Engineer: Which surface does this antibody Fv cover? Its target is a CSD domain-containing protein from Pedobacter.

The target sequence is: MRKGTIIHIDQSVGFGFIQDENEQEITFCLNLNENLSAGDLVEFKIELTAYGLTATNLRLLLHI

The starting Fv is: VH: EVQLVQSGAEVKKPGESLKISCKGSGLGFDEGFVGWVRQMPGKGLEWMGIINLSDSNTRYSPSFQGQVTISADKSISTAYLQWSSLKASDTAMYYCARPVPGDDPRDIERYWGQGTLVTVSS VL: QSVLTQPPSVSGAPGQRVTISCTGSSSNMGAYTLVHWYQQLPGTAPKLLIYGKKTSPSGVPDRFSGSKSGTSASLAITGLQSEDEADYYCQSDDSSLKTGVFGGGTKLTVL

Backbone model:
């Protein structure tokens, strides 16, 4: 599991970005059943999907 | 090439039901999102809601929650917008849109349908 | 009522620079929020001009650019041309409403 901060969420398109501890930006798909927010600290895995390498299995560590 | 083709214009009366469609090609419908946008005559754009094609979960703008239903049938690569009982105020152009990440994952393209004009009058 | 505030109209002469403002709040125009800009010619679907802060390279002239400071964003059009006459909309994400939101639109007139 890697750690990062959500730096962007766009509900209108269903995607967001995480900046990891190495300042790399990683795309994730929104789970419309969850209410994650920009600024949240998360754990995640990187997986290859139809959209390329994406963050999956997001787990909230700290809500800001 | 990603394309979205919407169903044809509709002329309806208040109280009637309606289901309009948005058929995709050039990209599979197993994953991703389809959104819907309303534009009333002479007015601006309004975001209505979005569906996640992988699990069929939806999210609606508060103004549209309970007013319309967004759905999809992946077997025919088609998304839907439907009303159980139309009102004259539903007269508008309706667009579907599909966001697709480009080669740069920060560049999310928007592919739009051509629009479906819905006219509701007595 | 649009959630994001745009002027209803702006105008400029050919060759001039114009800007279109888009003002929101901390929930829809904060530090983590990207703003998108659309052009809509009469009778057509909207066309994405600016994704986030970047100028889109896909058929969009480089004379269109976006910027954001505080709770306000701006679309700049330089070298104004008659074909730029259209309606322009900003869009962002509202973290409180958990929905996409549009501005009310700005009609650009080329004099």
């Amino acid at each position: 599991m890697r750690k990062g901060t959500i730096i962007h969420i766009d509900q209108s398109v269903g995607f967001g970005f995480i900046q990891d501890e190495n300042e790399q930006e990683i795309t994730f798909c929104l789970n419309l059943n969850e209410n994650l927010s920009a600024g949240d600290l998360v754990e995640f895995k990187i997986e290859l999907t139809a959209y390329g390498l994406t963050a999956t299995n997001l787990r909230l560590l700290l809500h800001i | 090439e990603v394309q979205l083709v919407q169903s044809g214009a509709e002329v309806k009366k208040p109280g009637e039901s309606l289901k309009i469609s948005c058929k995709g090609s050039g990209l599979g419908f197993d994953e991703g999102f389809v959104g819907w946008v309303r534009q009333m005559p002479g007015k601006g754009l309004e975001w209505m809601g979005i569906i996640n094609l992988s699990d069929s979960n939806t999210r609606y703008s508060p103004s549209f929650q309970g007013q319309v239903t967004i759905s999809a049938d992946k077997s025919i690569s088609t998304a839907y917008l439907q009303w159980s009982s139309l009102k004259a105020s539903d007269t508008a152009m309706y667009y579907c849109a599909r966001p697709v990440p480009g080669d740069d994952p920060r560049d999310i393209e928007r592919y739009w349908g051509q629009g479906t004009l819905v006219t509701v009058s007595s | 009522q649009s959630v994001l505030t745009q002027p209803p109209s702006v105008s400029g002469a050919p060759g001039q620079r114009v800007t279109i403002s888009c003002t929101g709040s901390s929930s829809n125009m904060g530090a983590y929020t990207l703003v998108h800009w659309y052009q809509q010619l009469p009778g057509t679907a909207p066309k994405l001009l600016i994704y986030g802060k970047k100028t889109s390279p896909s058929g969009v002239p480089d004379r269109f650019s976006g910027s954001k400071s505080g709770t306000s964003a701006s679309l700049a059009i330089t070298g104004l041309q008659s074909e730029d006459e259209a309606d322009y909309y900003c869009q962002s994400d509202d973290s409180s409403l958990k929905t996409g939101v549009f501005g009310g639109g700005t009609k650009l007139t080329v004099l």

Analyst: It covers a face of short strands, carrying His8, Asp10, Phe15, Phe17 and Glu25, and the adjoining loops around Val13, Leu32 and Tyr51. Target residues have no prefix, while H: and L: mark the binder's heavy and light chains, each numbered sequentially. All structures and effects on binding here are computed, not measured.

Engineer: What happens with H:Glu31 to Asn plus H:Phe33 to Leu?

Analyst: H:Glu31 rests against Tyr51 and hydrogen-bonds to it through its own backbone, while H:Phe33 lies against Gly14, Phe15, Cys29 and Leu32. The design ranks lower than the start, which remains the current lead. No reliable pose emerges, so contacts cannot explain the result.

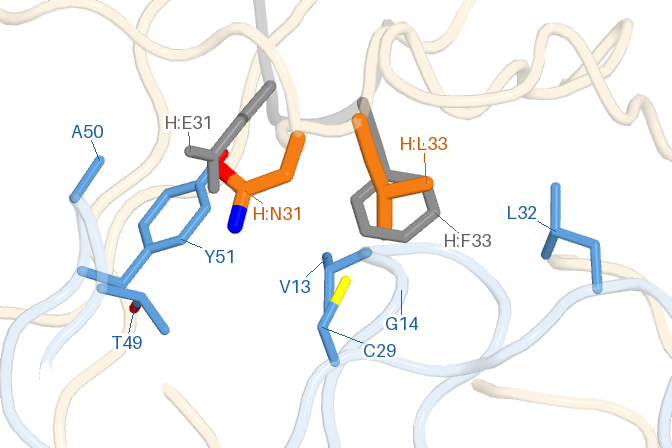
H:Phe33 to Leu and H:Glu31 to Asn near Gly14, Leu32 and Tyr51, with old side chains gray, new ones orange and target residues blue. Here and below, any dashes link polar atoms that lie close in one sampled model; the description keeps to bonds found in a majority of the models.

Engineer: And H:Phe33 to Gln alone?

Analyst: Taking the ring off that same patch is predicted to weaken binding, so the start stays. Glutamine packs only against Gly14, which suggests that a flexible polar side chain covers this largely nonpolar surface poorly.

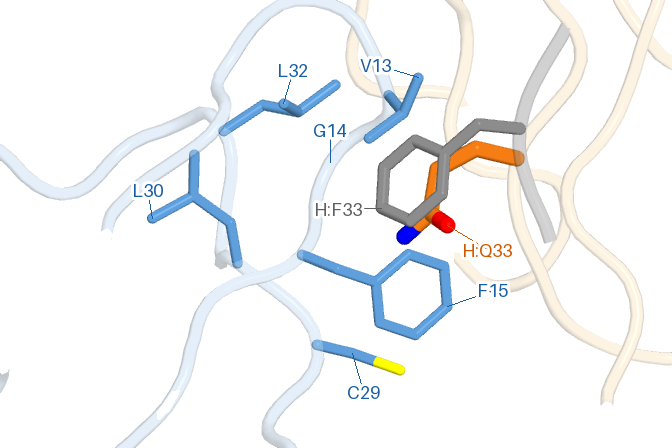
H:Phe33 to Gln beside Gly14, Phe15, Cys29 and Leu32.

Engineer: What about H:Arg110 to Ile with L:Asp93 to Trp?

Analyst: H:Arg110 touches Val13. L:Asp93 hydrogen-bonds to the Gln11 backbone and lies against Gln11 and the similarly charged Asp10. The pair is computed to be favorable and becomes the current lead. The tryptophan packs against Gln11 and Ser12, while the isoleucine only grazes Val13. Hydrogen bonds also appear from L:Tyr51 to Asp10 and from H:Arg106 to His8. Relief of charge repulsion is a plausible reason, though neither mutation is isolated.

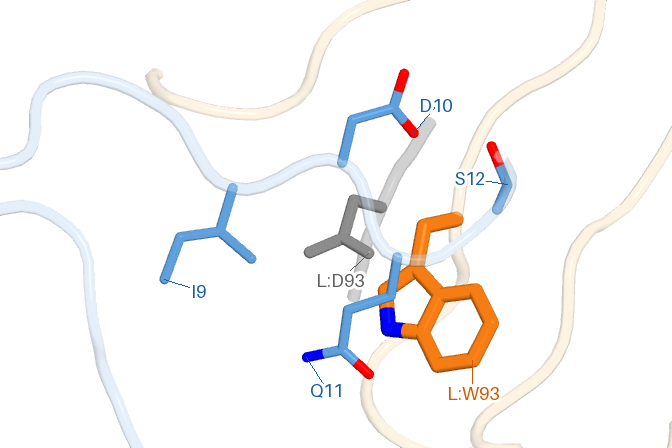
L:Asp93 to Trp beside Asp10, Gln11 and Ser12.

Engineer: How do H:Ile50 to Thr and H:Pro101 to Trp fare?

Analyst: H:Ile50 contacts Val13, and H:Pro101 sits against Phe15, Thr27 and Tyr51. This design is far inferior by the score and is dropped. Its placement is too uncertain to assign contacts. Tryptophan may be too bulky for the proline's place, but that is conjecture.

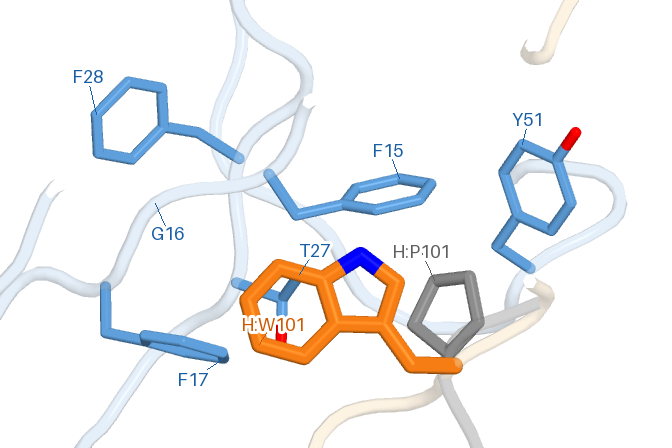
H:Pro101 to Trp, laid onto the earlier design's pose, near Phe15, Thr27 and Tyr51.

Engineer: Suppose we combine H:Phe33 to Tyr with L:Trp93 to Gln?

Analyst: In the current lead, H:Phe33 meets Gly14, Phe15, Leu30 and Leu32, and L:Trp93 meets Gln11 and Ser12. The combination is predicted to impair binding greatly, and neither mutation is kept. Tyrosine retains similar packing and hydrogen-bonds to the Gly14 and Leu30 backbones, while glutamine lies against Asp10. Losing the tryptophan's broad surface or burying a hydroxyl may cost more than those bonds return.

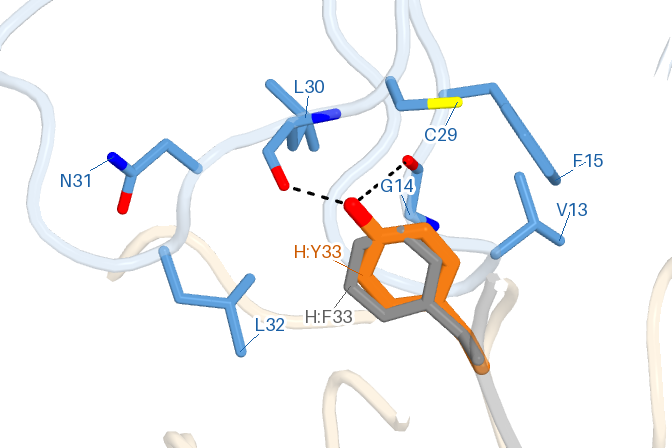
H:Phe33 to Tyr among Gly14, Phe15, Leu30 and Leu32.

Engineer: What does H:Asp55 to Asn do?

Analyst: This CDR-H2 aspartate hardly reaches Asn31. The mutation is predicted to strengthen binding and joins the current lead. Both the new asparagine and H:Asn57 now hydrogen-bond to the Asn31 backbone, and H:Ile50 gains contact with Leu32. The likely reason is that an amide can donate a hydrogen bond to a backbone carbonyl, which a charged carboxylate cannot.

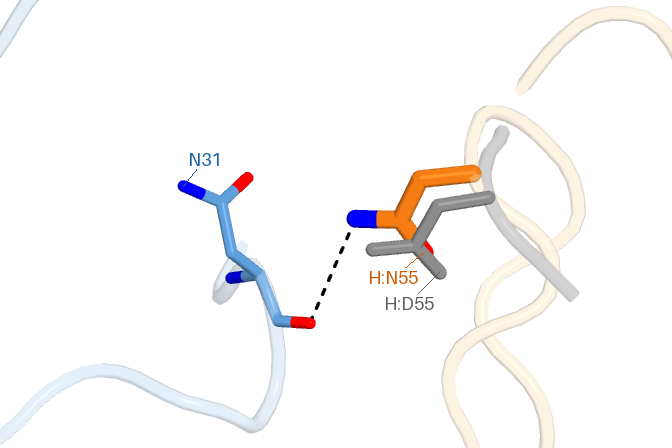
H:Asp55 to Asn beside Asn31.

Engineer: And H:Ile50 to Ser with H:Arg59 to Trp, also in CDR-H2?

Analyst: H:Ile50 lies against Val13 and Leu32, and H:Arg59 hydrogen-bonds to Gln11 and the Leu32 backbone. The design ranks far lower and is set aside. Tryptophan still bonds to Gln11 and rests on Leu32, but serine makes almost no contact, and H:Trp47 loses its bond to the Ser12 backbone. Both designs with a small polar residue replacing H:Ile50 fare badly, suggesting a need for nonpolar bulk, although each carries another mutation.

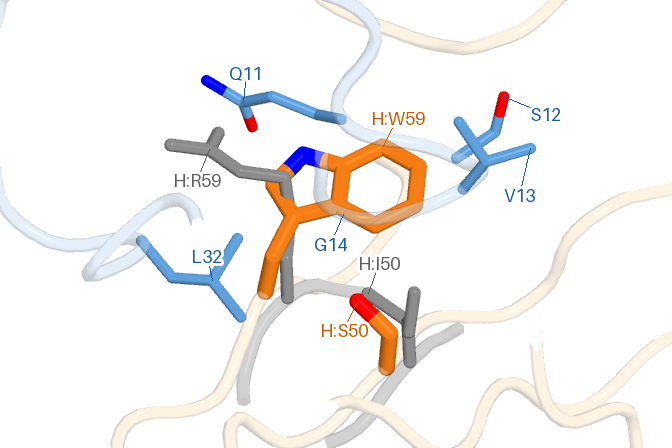
H:Arg59 to Trp and H:Ile50 to Ser near Gln11, Val13 and Leu32.

Engineer: What comes of H:Phe33 to His plus H:Arg106 to Gly?

Analyst: H:Phe33 covers Gly14, Phe15, Cys29, Leu30 and Leu32. H:Arg106, in CDR-H3, forms a salt bridge with Glu25, bonds to His8 and leans on Phe17. The pair is computed to be highly unfavorable, so the current lead holds. The binder docks differently, with the histidine at Ser37, Asp40 and His63 and the glycine backbone bonded to Thr5. Presumably an anchor is lost, but this pair cannot show which.

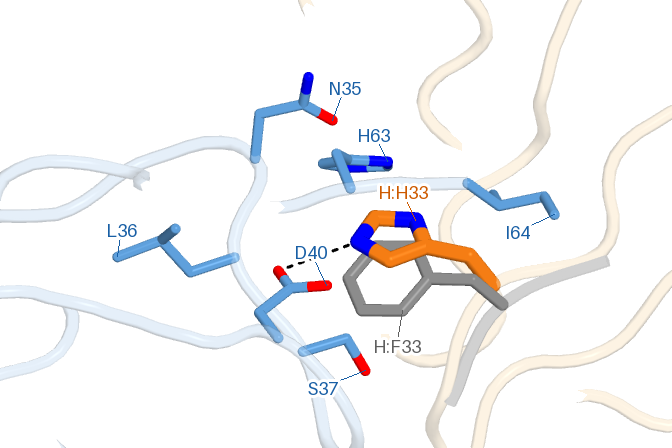
H:Phe33 to His, with the old binder laid onto the new pose, near Ser37, Asp40 and His63.

Engineer: How about L:Tyr51 to Arg and L:Gly100 to Glu?

Analyst: L:Tyr51, a framework residue, bonds to Asp10 and touches Val13 and Phe17, while L:Gly100 just brushes Ser12. These mutations are predicted to weaken binding sharply and are discarded. Arginine forms a salt bridge with Asp10 but lacks the ring's packing. Glutamate contacts Gln11 and bonds to the Ser12 backbone, as H:Trp47 loses its own bond there. The new polar contacts apparently fail to replace what they displace.

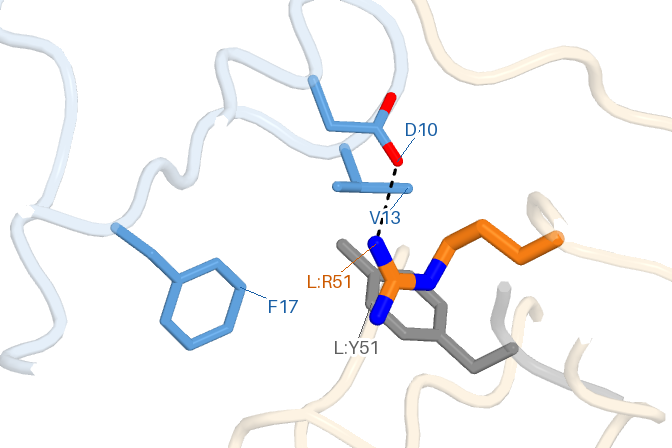
L:Tyr51 to Arg near Asp10, Val13 and Phe17.

Engineer: What if H:Arg106 to Gly comes with H:Leu27 to Tyr?

Analyst: H:Arg106 engages His8, Phe17 and Glu25, and H:Leu27 only skims Ala50 and Tyr51. The design ranks about level with the current lead, which stays. Glycine makes little contact, but tyrosine rests on Ala50, and H:Ile108 picks up Phe15 and Phe17. Either the salt bridge is dispensable or the new packing compensates. This points toward H:Phe33 to His as the likelier cause of the earlier change in pose.

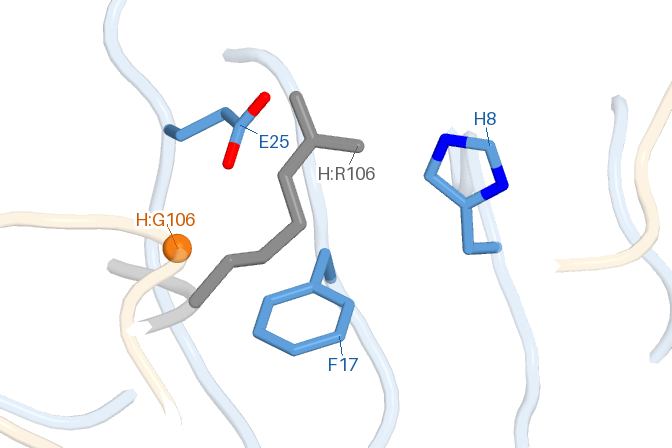
H:Arg106 to Gly near His8, Phe17 and Glu25.

Engineer: And H:Glu31 to Ser with L:Leu34 to Lys?

Analyst: H:Glu31 bonds to the Ala50 backbone as well as engaging Tyr51, and L:Leu34 lies against His8. Predicted binding is essentially unchanged, and neither mutation is carried forward. Serine scarcely meets Tyr51, lysine keeps the His8 contact, and H:Arg106 lets go of His8 and Phe17. The glutamate seems replaceable, and lysine's hydrocarbon stem may stand in for leucine.

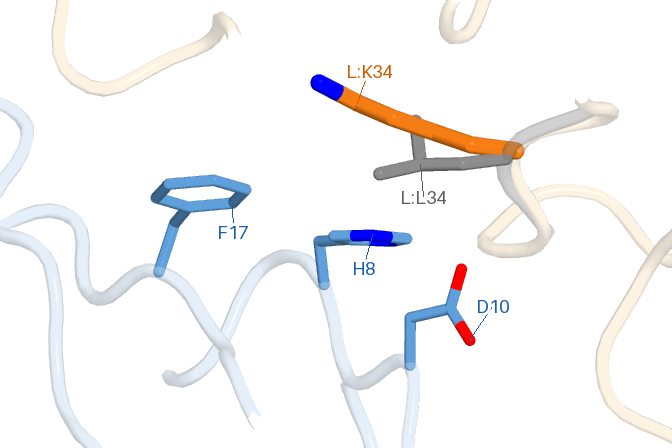
L:Leu34 to Lys near His8, Asp10 and Phe17.

Engineer: What is the effect of H:Val100 to Glu?

Analyst: This CDR-H3 valine sits against the target's Tyr51. The design is inferior by the score and is not kept. Glutamate still touches that ring, but the bonds from H:Arg106 to His8 and from L:Tyr51 to Asp10 disappear, as does the contact of H:Pro105 with Glu25. The local contact explains little; the added charge may shift how the loop sits.

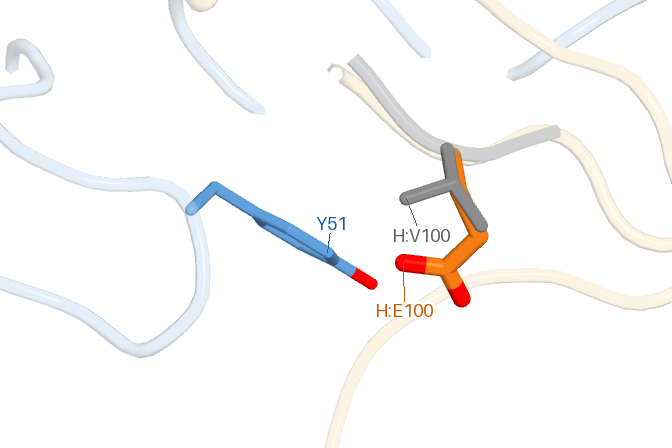
H:Val100 to Glu beside the target's Tyr51.

Engineer: In CDR-L1, what about L:Tyr32 to Thr and L:Leu34 to Ile?

Analyst: L:Tyr32 touches Ala38 and bonds through its backbone to His8, which L:Leu34 also contacts. This design ranks higher and becomes the current lead. Threonine keeps Ala38 without the His8 bond, and isoleucine reaches both His8 and Asp10. Elsewhere, L:Tyr51 leaves Phe17 and H:Asp104 approaches the like-charged Glu25. The beta-branched residues may fit this edge better, but the mixed contacts give no clear explanation or credit to either.

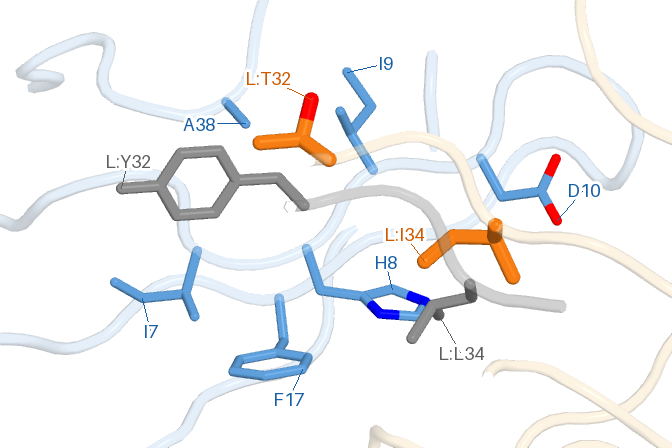
L:Leu34 to Ile and L:Tyr32 to Thr near His8, Asp10 and Ala38.

Engineer: How does H:Phe33 to His do alongside L:Ile34 to Leu?

Analyst: H:Phe33 occupies its patch around Phe15 and Leu32, and L:Ile34 spans His8 and Asp10. The pair is predicted to impair binding severely and is dropped. The pose changes again, with histidine bonded to the Asn35 backbone and leucine against Leu61. Since earlier leads hold the usual pose with that leucine, the more polar histidine ring is the likelier cause.

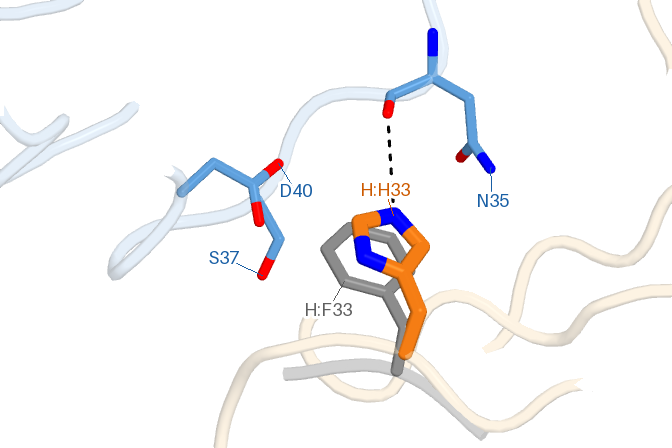
H:Phe33 to His, with the old binder laid onto the new pose, near Asn35, Ser37 and Asp40.

Engineer: And H:Phe33 to Gln with L:Trp93 to Asp?

Analyst: H:Phe33 has those same neighbors, and L:Trp93 rests on Gln11 and Ser12. The design ranks far lower, leaving the current lead in place. Glutamine bonds to the Gly14 and Leu30 backbones and keeps some packing, but loses Leu32. Aspartate regains its Gln11 backbone bond and again sits close to Asp10. Reduced nonpolar cover and renewed repulsion probably both contribute.

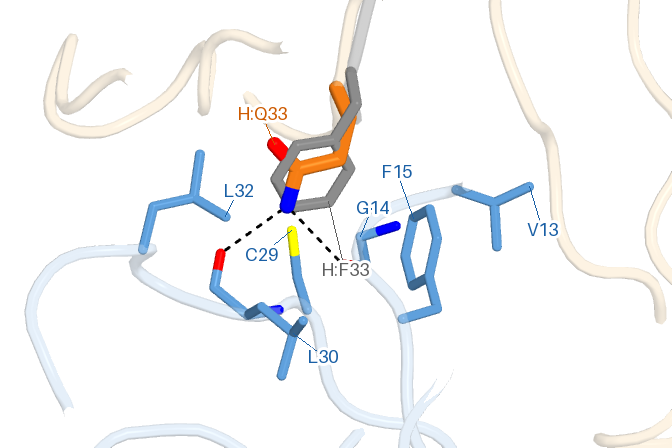
H:Phe33 to Gln among Gly14, Phe15, Leu30 and Leu32.

Engineer: Which design is best overall?

Analyst: The one combining H:Asp55 to Asn, H:Arg110 to Ile, L:Tyr32 to Thr, L:Leu34 to Ile and L:Asp93 to Trp. It is far superior to the start by the score, and its interface is predicted with confidence.

Its sequence is: VH: EVQLVQSGAEVKKPGESLKISCKGSGLGFDEGFVGWVRQMPGKGLEWMGIINLSNSNTRYSPSFQGQVTISADKSISTAYLQWSSLKASDTAMYYCARPVPGDDPRDIEIYWGQGTLVTVSS VL: QSVLTQPPSVSGAPGQRVTISCTGSSSNMGATTIVHWYQQLPGTAPKLLIYGKKTSPSGVPDRFSGSKSGTSASLAITGLQSEDEADYYCQSWDSSLKTGVFGGGTKLTVL

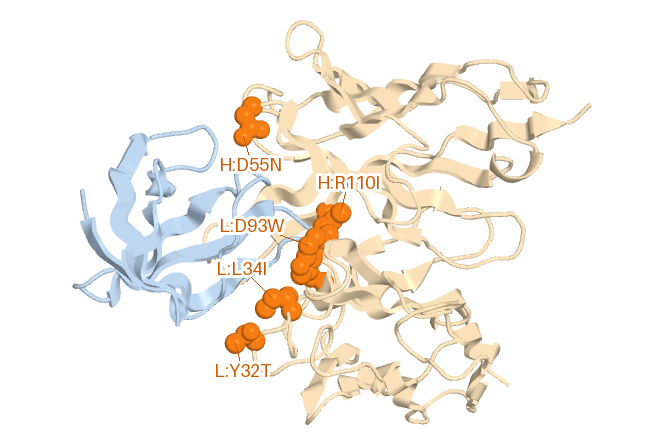
The whole final complex, with the target pale blue, the binder pale orange and side chains that differ from the start as orange spheres.

Engineer: So what does this target want from a binder?

Analyst: The predictions favor a nonpolar center over Val13, Phe15 and Leu32. The clearest preference is for H:Phe33, since every design replacing it ranks lower. H:Ile50 and H:Pro101 also look worth keeping, though that evidence comes from paired mutations.

Around that center, they favor neutral hydrogen-bond partners: H:Asn55 for the Asn31 backbone and probably L:Tyr51 for Asp10. Paired mutations also support the broad ring of L:Trp93 against Gln11 and Ser12, and beta-branched L:Thr32 and L:Ile34 by Ala38 and His8. H:Glu31 and H:Arg106 appear more tolerant of change.

They disfavor an acidic residue facing Asp10 or replacing H:Val100, and they disfavor giving up nonpolar packing for polar contacts. On this surface, a design can gain hydrogen bonds or a salt bridge and still be predicted to bind much more weakly.